# Recognition of UbiX by a designed nanobody

The target was UbiX, a flavin prenyltransferase from Alphaproteobacteria. All structures and binding outcomes described here were computational estimates, and none was measured.

Target sequence: MTKTRVVLGVSGASGAVLSLAVARHLTSADIEIDLVVSPAARLTLAQECGPDALKELRQSASRHHAPADIGASIASGSVPVSGMIVAPCSMRSLGAIAHGLDDNLLTRAAGVQLKERRPLVLLTREAPLTLAHLRNMTAAAEMGAIILPPVPAFYLNPVNITEIADQIAARAVDCLKVCEPAAKQWHPGNEADPVDRSESKLHIP

Starting nanobody: QLQLVESGGGLVQAGGSMRLSCAASRNIFFWDMGWHRQAPGKQRELVAKIWFGFTYYADSVKGRFTISRDNTKNTVYLQMNSLKVEDTAVYYCAADHYTRRGDYWGQGTQVTVSS

The two are predicted to dock like this:
């Protein structure tokens, strides 16, 4: 049958590495990606993740759609995607989604998830926040979006930027409910962490 | 499932340069790739690591060694400049993928720096 299919939206907030970490987790779970990258995100990918980042991200996706292509398949609710992650989600994209503007393919595809009652995960990256940002997060959450600011889970003892990005990405993918949970969990009692980072020779103390 | 093959080691004079290569059997862009070394009688230590556009270097090699990769050739390089006798070791290429347990390792390549 068909593989699970999700949309990955990449907008221009700082944290472009989150898009790469999410793509890594989706592809490792054998999930097909429909990719939309905003013009601003092309810049942040290159600046933050190097000159090959956009090309490699596109190569990991099953489909890449231009942000201006409002006629793309993912603009229609009849296309059976299982949900969407926006990583990172800019405050501009948040505002447009919260108010149903549908002014580009990224915001339109997000609106499609909401109207079809599919998971929509927004990695809202901004600090500090204005009242308008908080109100937009509230409005998006009331509409059913999952607001997941990309903050470190310090209790997981991350030791480098790579590990932080992967932990946030794993949590975002888990919120889609499309595969077995991969994010580290707090284990009250006797269960072991499903990923044992202490065995990695590339782990930097 | 992932195979790593190092090459490029050998004998070099102190102050010289050498480039190590690590050929991977598949695309490695999403893998954390690194070089470790083990001198005689010492524990294996991380030398350099590359992940997406980020790099890490042990203090002992900063400014002298450069890790890079060519994603079209699935190959990671370690450029070693201003070599010192204490850089003498077996150098191992390693790969780790955050969503999987354990590392993948090459067989190692000997680097010998003579005074």
């Amino acid at each position: 049958m068909t593989k699970t299919r999700v949309v990955l939206g990449v907008s221009g907030a700082s944290g472009a590495v989150l898009s790469l970490a999410v793509a890594r987790h989706l592809t490792s779970a054998d999930i097909e990606i429909d990719l939309v990258v905003s013009p601003a995100a092309r810049l942040t990918l290159a600046q933050e993740c190097g000159p090959d980042a956009l090309k490699e991200l596109r190569q990991s996706a099953s489909r890449h759609h231009a942000p201006a292509d409002i006629g793309a398949s993912i603009a229609s609710g009849s296309v059976p995607v299982s949900g969407m992650i926006v990583a990172p989600c800019s405050m501009r994209s948040l505002g447009a989604i919260a108010h149903g503007l549908d002014d580009n393919l990224l915001t339109r595809a997000a609106g499609v998830q909401l109207k079809e009652r599919r998971p929509l995960v927004l990695l809202t990256r901004e600090a500090p926040l204005t009242l308008a940002h908080l109100r937009n997060m509230t409005a998006a959450a009331e509409m059913g979006a999952i607001i997941l600011p990309p903050v470190p889970a310090f209790y997981l003892n991350p030791v480098n930027i790579t590990e932080i990005a992967d932990q946030i990405a794993a949590r975002a993918v888990d919120c889609l409910k499309v595969c077995e949970p991969a994010a580290k969990q707090w284990h009250p009692g006797n269960e072991a962490d499903p990923v044992d980072r202490s065995e990695s020779k590339l782990h930097i103390p | 499932q992932l195979q790593l093959v190092e090459s490029g080691g050998g004998l070099v004079q102190a102050g010289g340069s050498m480039r190590l290569s690590c050929a991977a059997s598949r695309n490695i862009f999403f893998w954390d790739m690194g070089w470790h070394r083990q001198a005689p009688g010492k524990q294996r230590e991380l030398v350099a690591k590359i992940w997406f556009g980020f790099t890490y270097y042990a203090d002992s090699v900063k400014g002298r060694f450069t890790i890079s990769r060519d994603n079209t050739k699935n190959t990671v390089y370690l450029q070693m400049n201003s070599l010192k006798v204490e850089d003498t070791a077996v150098y191992y290429c390693a790969a780790d993928h955050y969503t999987r347990r354990g590392d993948y390792w090459g067989q190692g390549t000997q680097v010998t720096v003579s005074s």

The starting design sat across the target's helices with all three complementarity-determining regions (CDRs) meeting at target Arg24. Numbering is sequential along each chain and follows no antibody scheme. Binder Phe29 and Phe30 in CDR1, with Phe52 and Phe54 in CDR2, covered a patch around target Val17 and Leu20, while binder Asp32 formed a salt bridge with Arg24. CDR3 lay against target His25 and Ser28, and several binder residues reached the target's C-terminal tail.

Each design was built on and compared with the reference, meaning the best design so far.

## Trp31 to Tyr, Phe54 to Glu and Asp96 to Tyr

Phe54 rested on target Val17, while Trp31 in CDR1 and Asp96 in CDR3 grazed target Arg24 and Leu202, respectively. Replacing all three was predicted to weaken binding greatly, and no reliable pose emerged. A carboxylate beside nonpolar Val17 was a plausible cause, although its effect was not isolated.

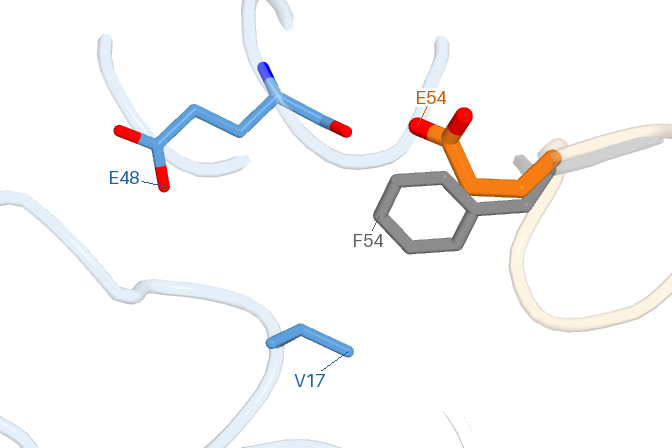
Phe54 to Glu, overlaid on the earlier pose, with the old side chain gray, the new one orange and target Val17 and Glu48 blue. Here and below, any dashes link polar atoms that lie close in one sampled model; some don't hold up in repeat predictions, and the text doesn't count them.

## Asp103 to Thr

Asp103 in CDR3 lay against target Lys201. With threonine there, predicted binding was reduced. The nanobody shifted and Thr103 found no lasting partner, suggesting that the acid had been useful while it sat near the lysine.

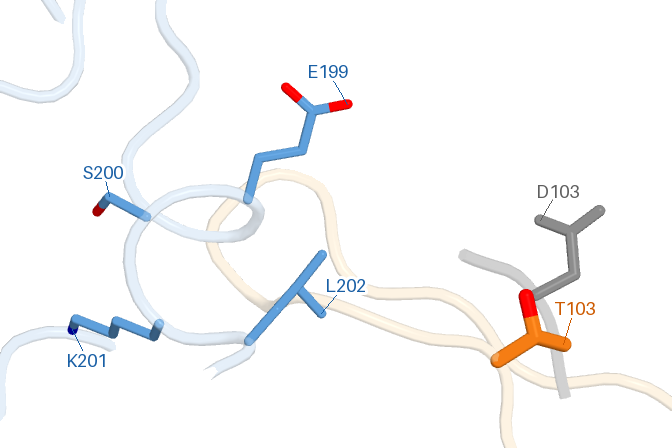
Asp103 to Thr near target Ser200, Lys201 and Leu202.

## Tyr98 to Thr

Tyr98 in CDR3 contacted target His25 and Asp166. Threonine was predicted to strengthen binding, and this design became the reference.

In a shifted pose, Thr98 met target Arg24 and His25. Binder Phe52 reached target Ala21, and binder Arg100 gained a hydrogen bond to His25 and a salt bridge with target Asp174. The smaller side chain probably let the loops reseat, outweighing a lost backbone hydrogen bond between binder Gly53 and target Cys49.

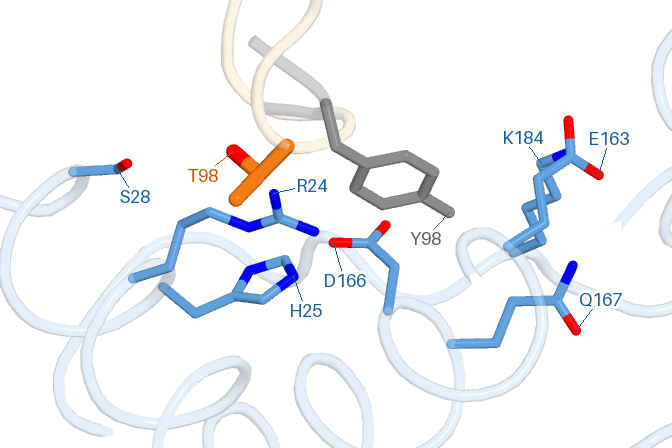
Tyr98 to Thr among target Arg24, His25 and Asp166.

## Phe29 to Lys, Phe54 to Leu and Asp103 to Leu

Phe29 lay on target Leu20, Ala53 and Glu56, Phe54 covered target Val17, and Asp103 now only brushed target His203. The combination was expected to reduce affinity sharply and could not be placed with confidence. Lysine might have complemented Glu56, but was probably a poor cover for the neighbouring nonpolar surface. The other substitutions may also have contributed.

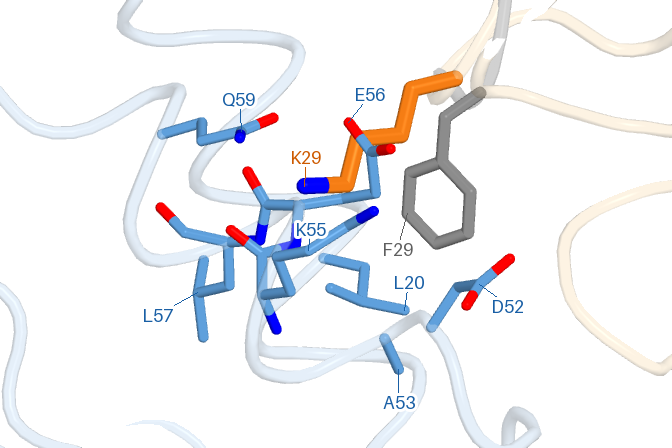
Phe29 to Lys, overlaid on the earlier pose, near target Leu20, Ala53 and Glu56.

## Arg100 to Trp

Arg100 paired with target Asp174, hydrogen-bonded to target His25 and the Glu180 backbone, and touched target Ala182. Predicted binding fell steeply with tryptophan. The ring settled against target His25 and Ser28, and binder Thr98 lost its contact with target Arg24. Aromatic contact apparently could not replace the polar network in this pose.

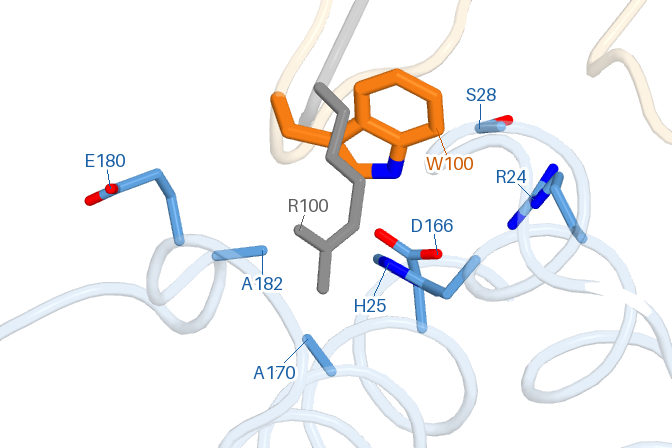
Arg100 to Trp with target His25, Ser28, Glu180 and Ala182.

## Thr99 to Val

Thr99 in CDR3 hydrogen-bonded to the backbone of target Ala182. Valine, similar in shape but without a hydroxyl, was predicted to weaken binding. The pose changed, bringing Val99 onto target His25 and Ser28, while binder Arg100 lost its bond to His25 and binder Thr98 left target Arg24. The hydroxyl may have steadied this arrangement of the loop.

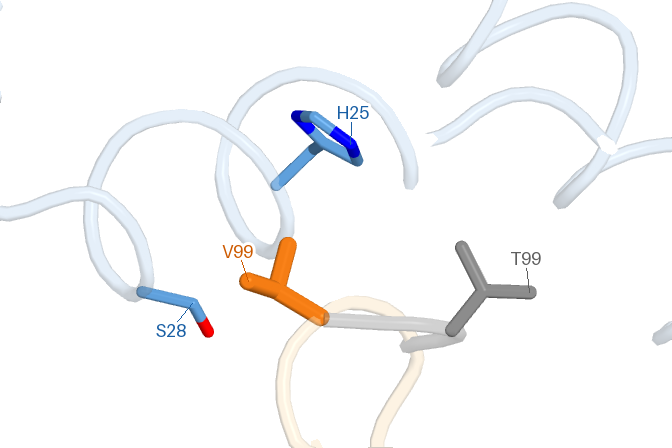
Thr99 to Val beside target His25 and Ser28, with the old binder overlaid on the new pose.

## Phe29 to Tyr, Arg100 to Ile and Tyr104 to Thr

Phe29 occupied the patch at target Leu20, Arg100 held target Asp174, and Tyr104 in CDR3 leaned on target His203. Together the substitutions greatly reduced predicted binding and left the pose uncertain. Isoleucine could make none of the arginine's polar bonds, which likely explained part of the loss.

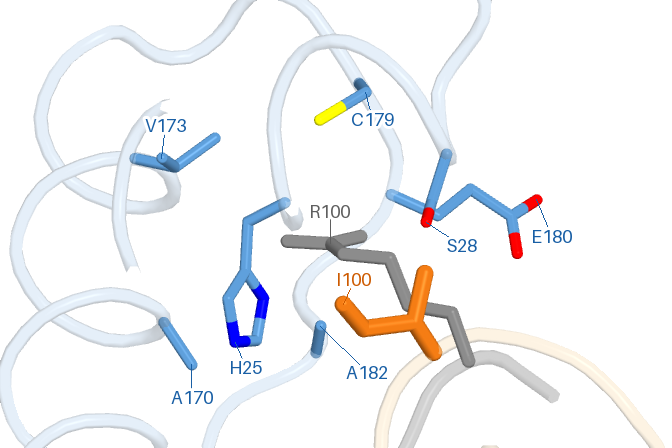
Arg100 to Ile near target His25, Glu180 and Ala182.

## Thr99 to Tyr, Arg100 to Tyr and Asp103 to Asn

Thr99 and Arg100 tied CDR3 to target Ala182 and Asp174, whereas Asp103 scarcely reached target His203. This design was expected to bind far more weakly. As the nanobody moved, Tyr99 met target His25 and Ser28, Tyr100 met target Ser198, and Asn103 had no stable contact. Binder Phe30 also withdrew from target Leu20 and Glu56, so replacing the polar anchors with rings may have disturbed CDR1 as well.

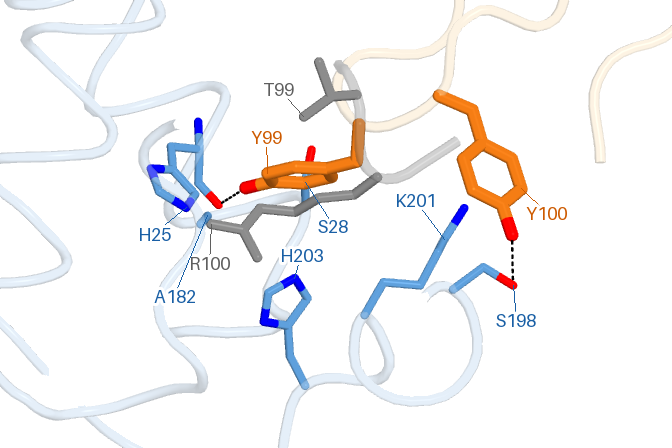
Thr99 to Tyr and Arg100 to Tyr near target His25, Ser28 and Ser198, with the old binder overlaid on the new pose.

## Phe29 to Tyr and Asp32 to Ile

Phe29 touched target Leu20, Ala53 and Glu56, and Asp32 paired with target Arg24 while contacting target Thr162. Predicted binding was much reduced, with no dependable model of the complex. Either removing the arginine's counter-charge or adding a hydroxyl to a largely nonpolar contact could have been responsible.

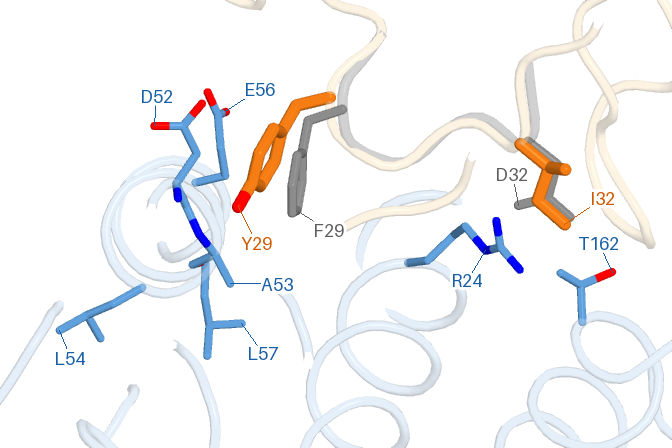
Phe29 to Tyr and Asp32 to Ile, overlaid on the earlier pose, with target Arg24, Ala53, Glu56 and Thr162.

## Trp51 to Asp

Trp51 in CDR2 covered target Ile161 and Thr162. Aspartate left predicted binding essentially unchanged, and the reference was kept. Asp51 formed a salt bridge with target Arg24 and a hydrogen bond to Thr162, and binder Thr98 gained bonds to target Arg24 and Asp166. However, binder Asp32 lost its own bridge to Arg24, and binder Arg100 its bond to target His25. Gains and losses seemed to cancel.

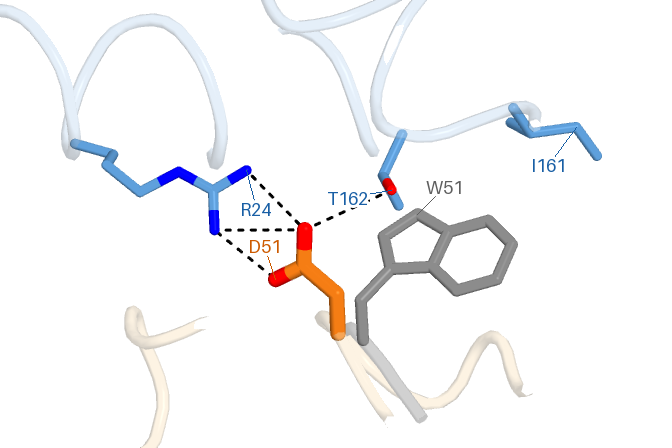
Trp51 to Asp beside target Arg24, Ile161 and Thr162.

## Phe30 to Met and Gly53 to Ala

Phe30 lay among target Leu20, Arg24, Glu56 and Ser60, with its backbone bonded to Arg24, while Gly53 skimmed target Cys49. The pair was predicted to weaken binding severely and gave no convincing pose. Flexible methionine may have filled the ring's site poorly, or alanine may have strained the CDR2 turn.

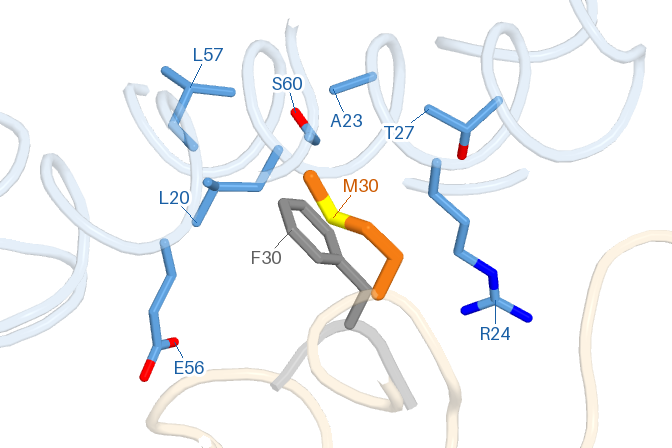
Phe30 to Met among target Leu20, Arg24, Glu56 and Ser60.

## Asp32 to Glu, Arg100 to Lys and Asp103 to Thr

Asp32 and Arg100 formed salt bridges with target Arg24 and Asp174, respectively, and Asp103 lightly touched target His203. A large loss of affinity was predicted, and the binding mode was unresolved. Both bridging positions kept their charges, so side-chain length and geometry may have mattered, though no single substitution could be blamed.

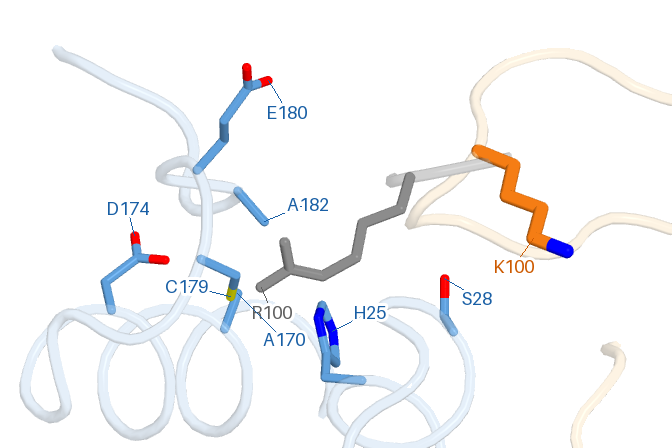
Arg100 to Lys near target His25, Asp174 and Glu180.

## Trp51 to Asp, Thr99 to Val and Gly102 to Leu

Trp51 rested on target Ile161 and Thr162, Thr99 bonded to the target Ala182 backbone, and Gly102 in CDR3 had no consistent partner. Predicted binding improved, and all three substitutions entered the reference.

The pose shifted, with Asp51 engaging target Arg24 and Thr162, and Val99 lying against target Arg24, His25 and Ser28. Binder Phe54 gained Thr162, and binder Phe30 traded target Leu20 and Glu56 for Ala23. Leu102 made no lasting contact but may have altered the loop's shape. Since Asp51 alone had been neutral and Val99 alone unfavorable, the gain presumably came from Leu102 or from the combination.

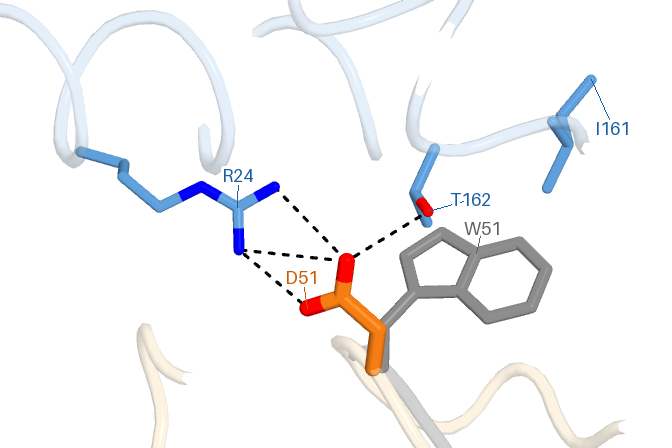
Trp51 to Asp with target Arg24, Ile161 and Thr162.

## Phe52 to Asp

Phe52 spanned target Val17, Leu20, Ala21 and Arg24. Aspartate was expected to reduce affinity drastically, and no trustworthy pose remained. Despite the nearby arginine, this site appeared to need a broad nonpolar face, and an acid would be costly to strip of water there.

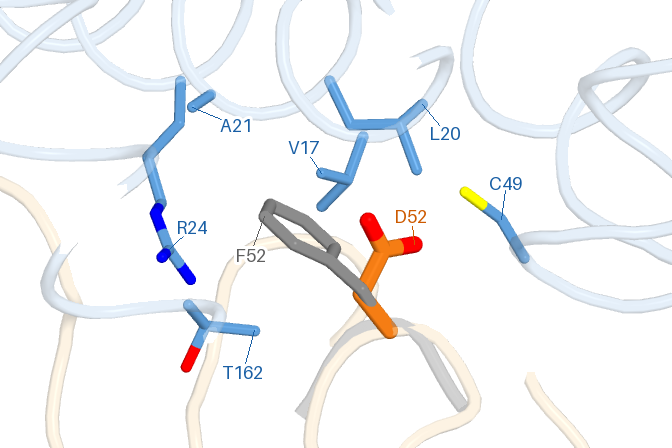
Phe52 to Asp, overlaid on the earlier pose, among target Val17, Leu20, Ala21 and Arg24.

## Phe30 to Glu and Thr98 to Tyr

Phe30 now contacted target Ala23, Arg24 and Ser60, and Thr98 hydrogen-bonded to target Asp166. Predicted binding dropped sharply, and the nanobody could not be positioned reliably. The design put a charge in place of an aromatic contact and reversed an earlier favorable substitution, so both changes probably played a part.

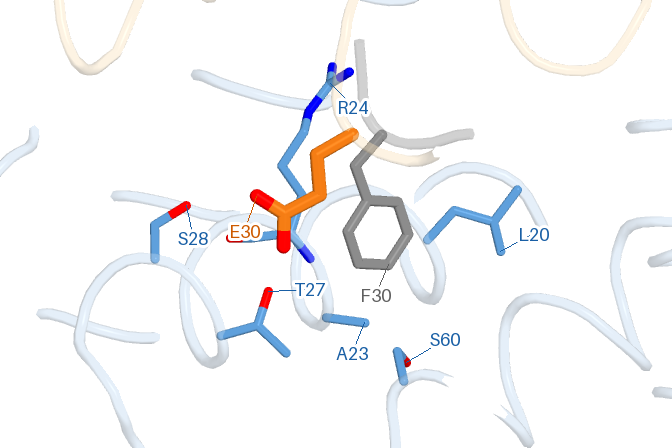
Phe30 to Glu, overlaid on the earlier pose, near target Ala23, Arg24 and Ser60.

## Asp96 to Arg and Asp103 to Thr

Neither CDR3 aspartate had a persistent target contact in the reference. Replacing both was expected to enhance affinity, and this design became the reference. Arg96 still had no regular partner and Thr103 only grazed target Ser200, so the contacts did not explain the gain. A change in the loop's charge or conformation was a possible cause.

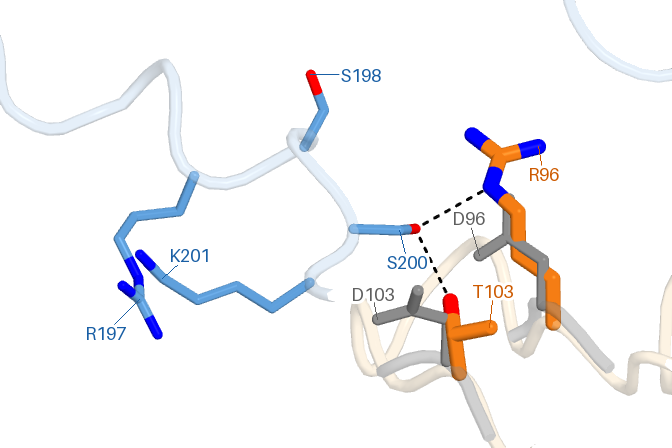
Asp96 to Arg and Asp103 to Thr near target Arg197, Ser198, Ser200 and Lys201.

## His97 to Asn and Arg100 to Lys

His97 in CDR3 lay against target Arg24 and hydrogen-bonded to target Ser28, while Arg100 by now rested only on Ser28. Predicted binding was about the same, and the reference stood. Both new side chains made only glancing contacts in a shifted pose. Compensation may have come from binder Phe30 regaining target Leu20 and Glu56, and binder Arg96 pairing with target Asp196.

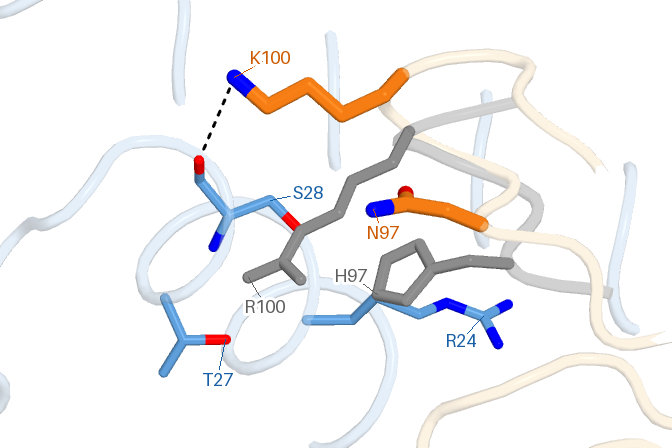
His97 to Asn and Arg100 to Lys beside target Arg24, Thr27 and Ser28.

## Arg100 to Lys

Here Arg100, in contact with target Ser28, was replaced alone. No appreciable change in affinity was predicted, and the substitution was not carried forward. Lys100 kept the same contact. With the earlier bridge to target Asp174 gone, the position apparently no longer needed arginine's particular geometry.

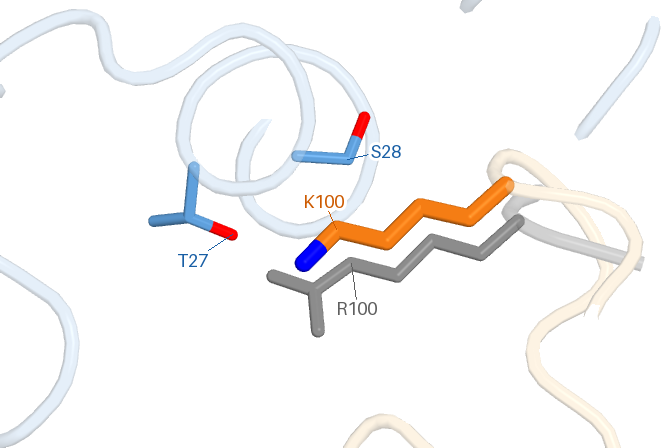
Arg100 to Lys beside target Thr27 and Ser28.

## The resulting design and the target's preferences

The best design combined Tyr98 to Thr, Trp51 to Asp, Thr99 to Val, Gly102 to Leu, Asp96 to Arg and Asp103 to Thr. Its predicted binding was greatly improved over the start, and its interface was modelled with confidence.

Final sequence: QLQLVESGGGLVQAGGSMRLSCAASRNIFFWDMGWHRQAPGKQRELVAKIDFGFTYYADSVKGRFTISRDNTKNTVYLQMNSLKVEDTAVYYCAARHTVRRLTYWGQGTQVTVSS

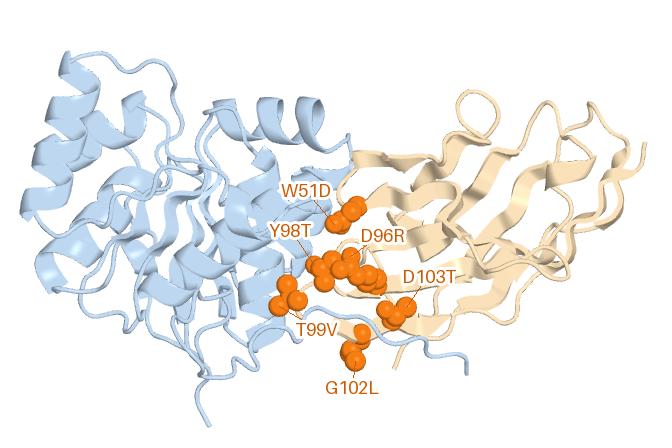
The final complex, with the target pale blue, the binder pale orange and side chains that differ from the start as orange spheres.

The predictions favored an aromatic cover over the target helices, with binder Phe52 and Phe54 around target Val17, Phe29 on target Leu20, and Phe30 on target Ala23 and Arg24. Every design that altered one of these rings fared far worse, although only Phe52 was changed alone.

Beside that cover, they favored short polar side chains around target Arg24. Binder Asp51 supplied the counter-charge and bonded to target Thr162, while binder Thr98 linked Arg24 to target Asp166. Compact Val99 suited target His25 and Ser28, but was favored only alongside other substitutions. Binder position 100 ultimately accepted arginine or lysine, and Arg96 with Thr103 was preferred to the two aspartates.

The predictions argued against charges in place of the phenylalanines, bulky rings at binder positions 98 and 100, and probably leaving target Arg24 without an acidic partner. Preferences in CDR3 depended on the pose and on neighbouring residues, so they merit retesting whenever the loop moves.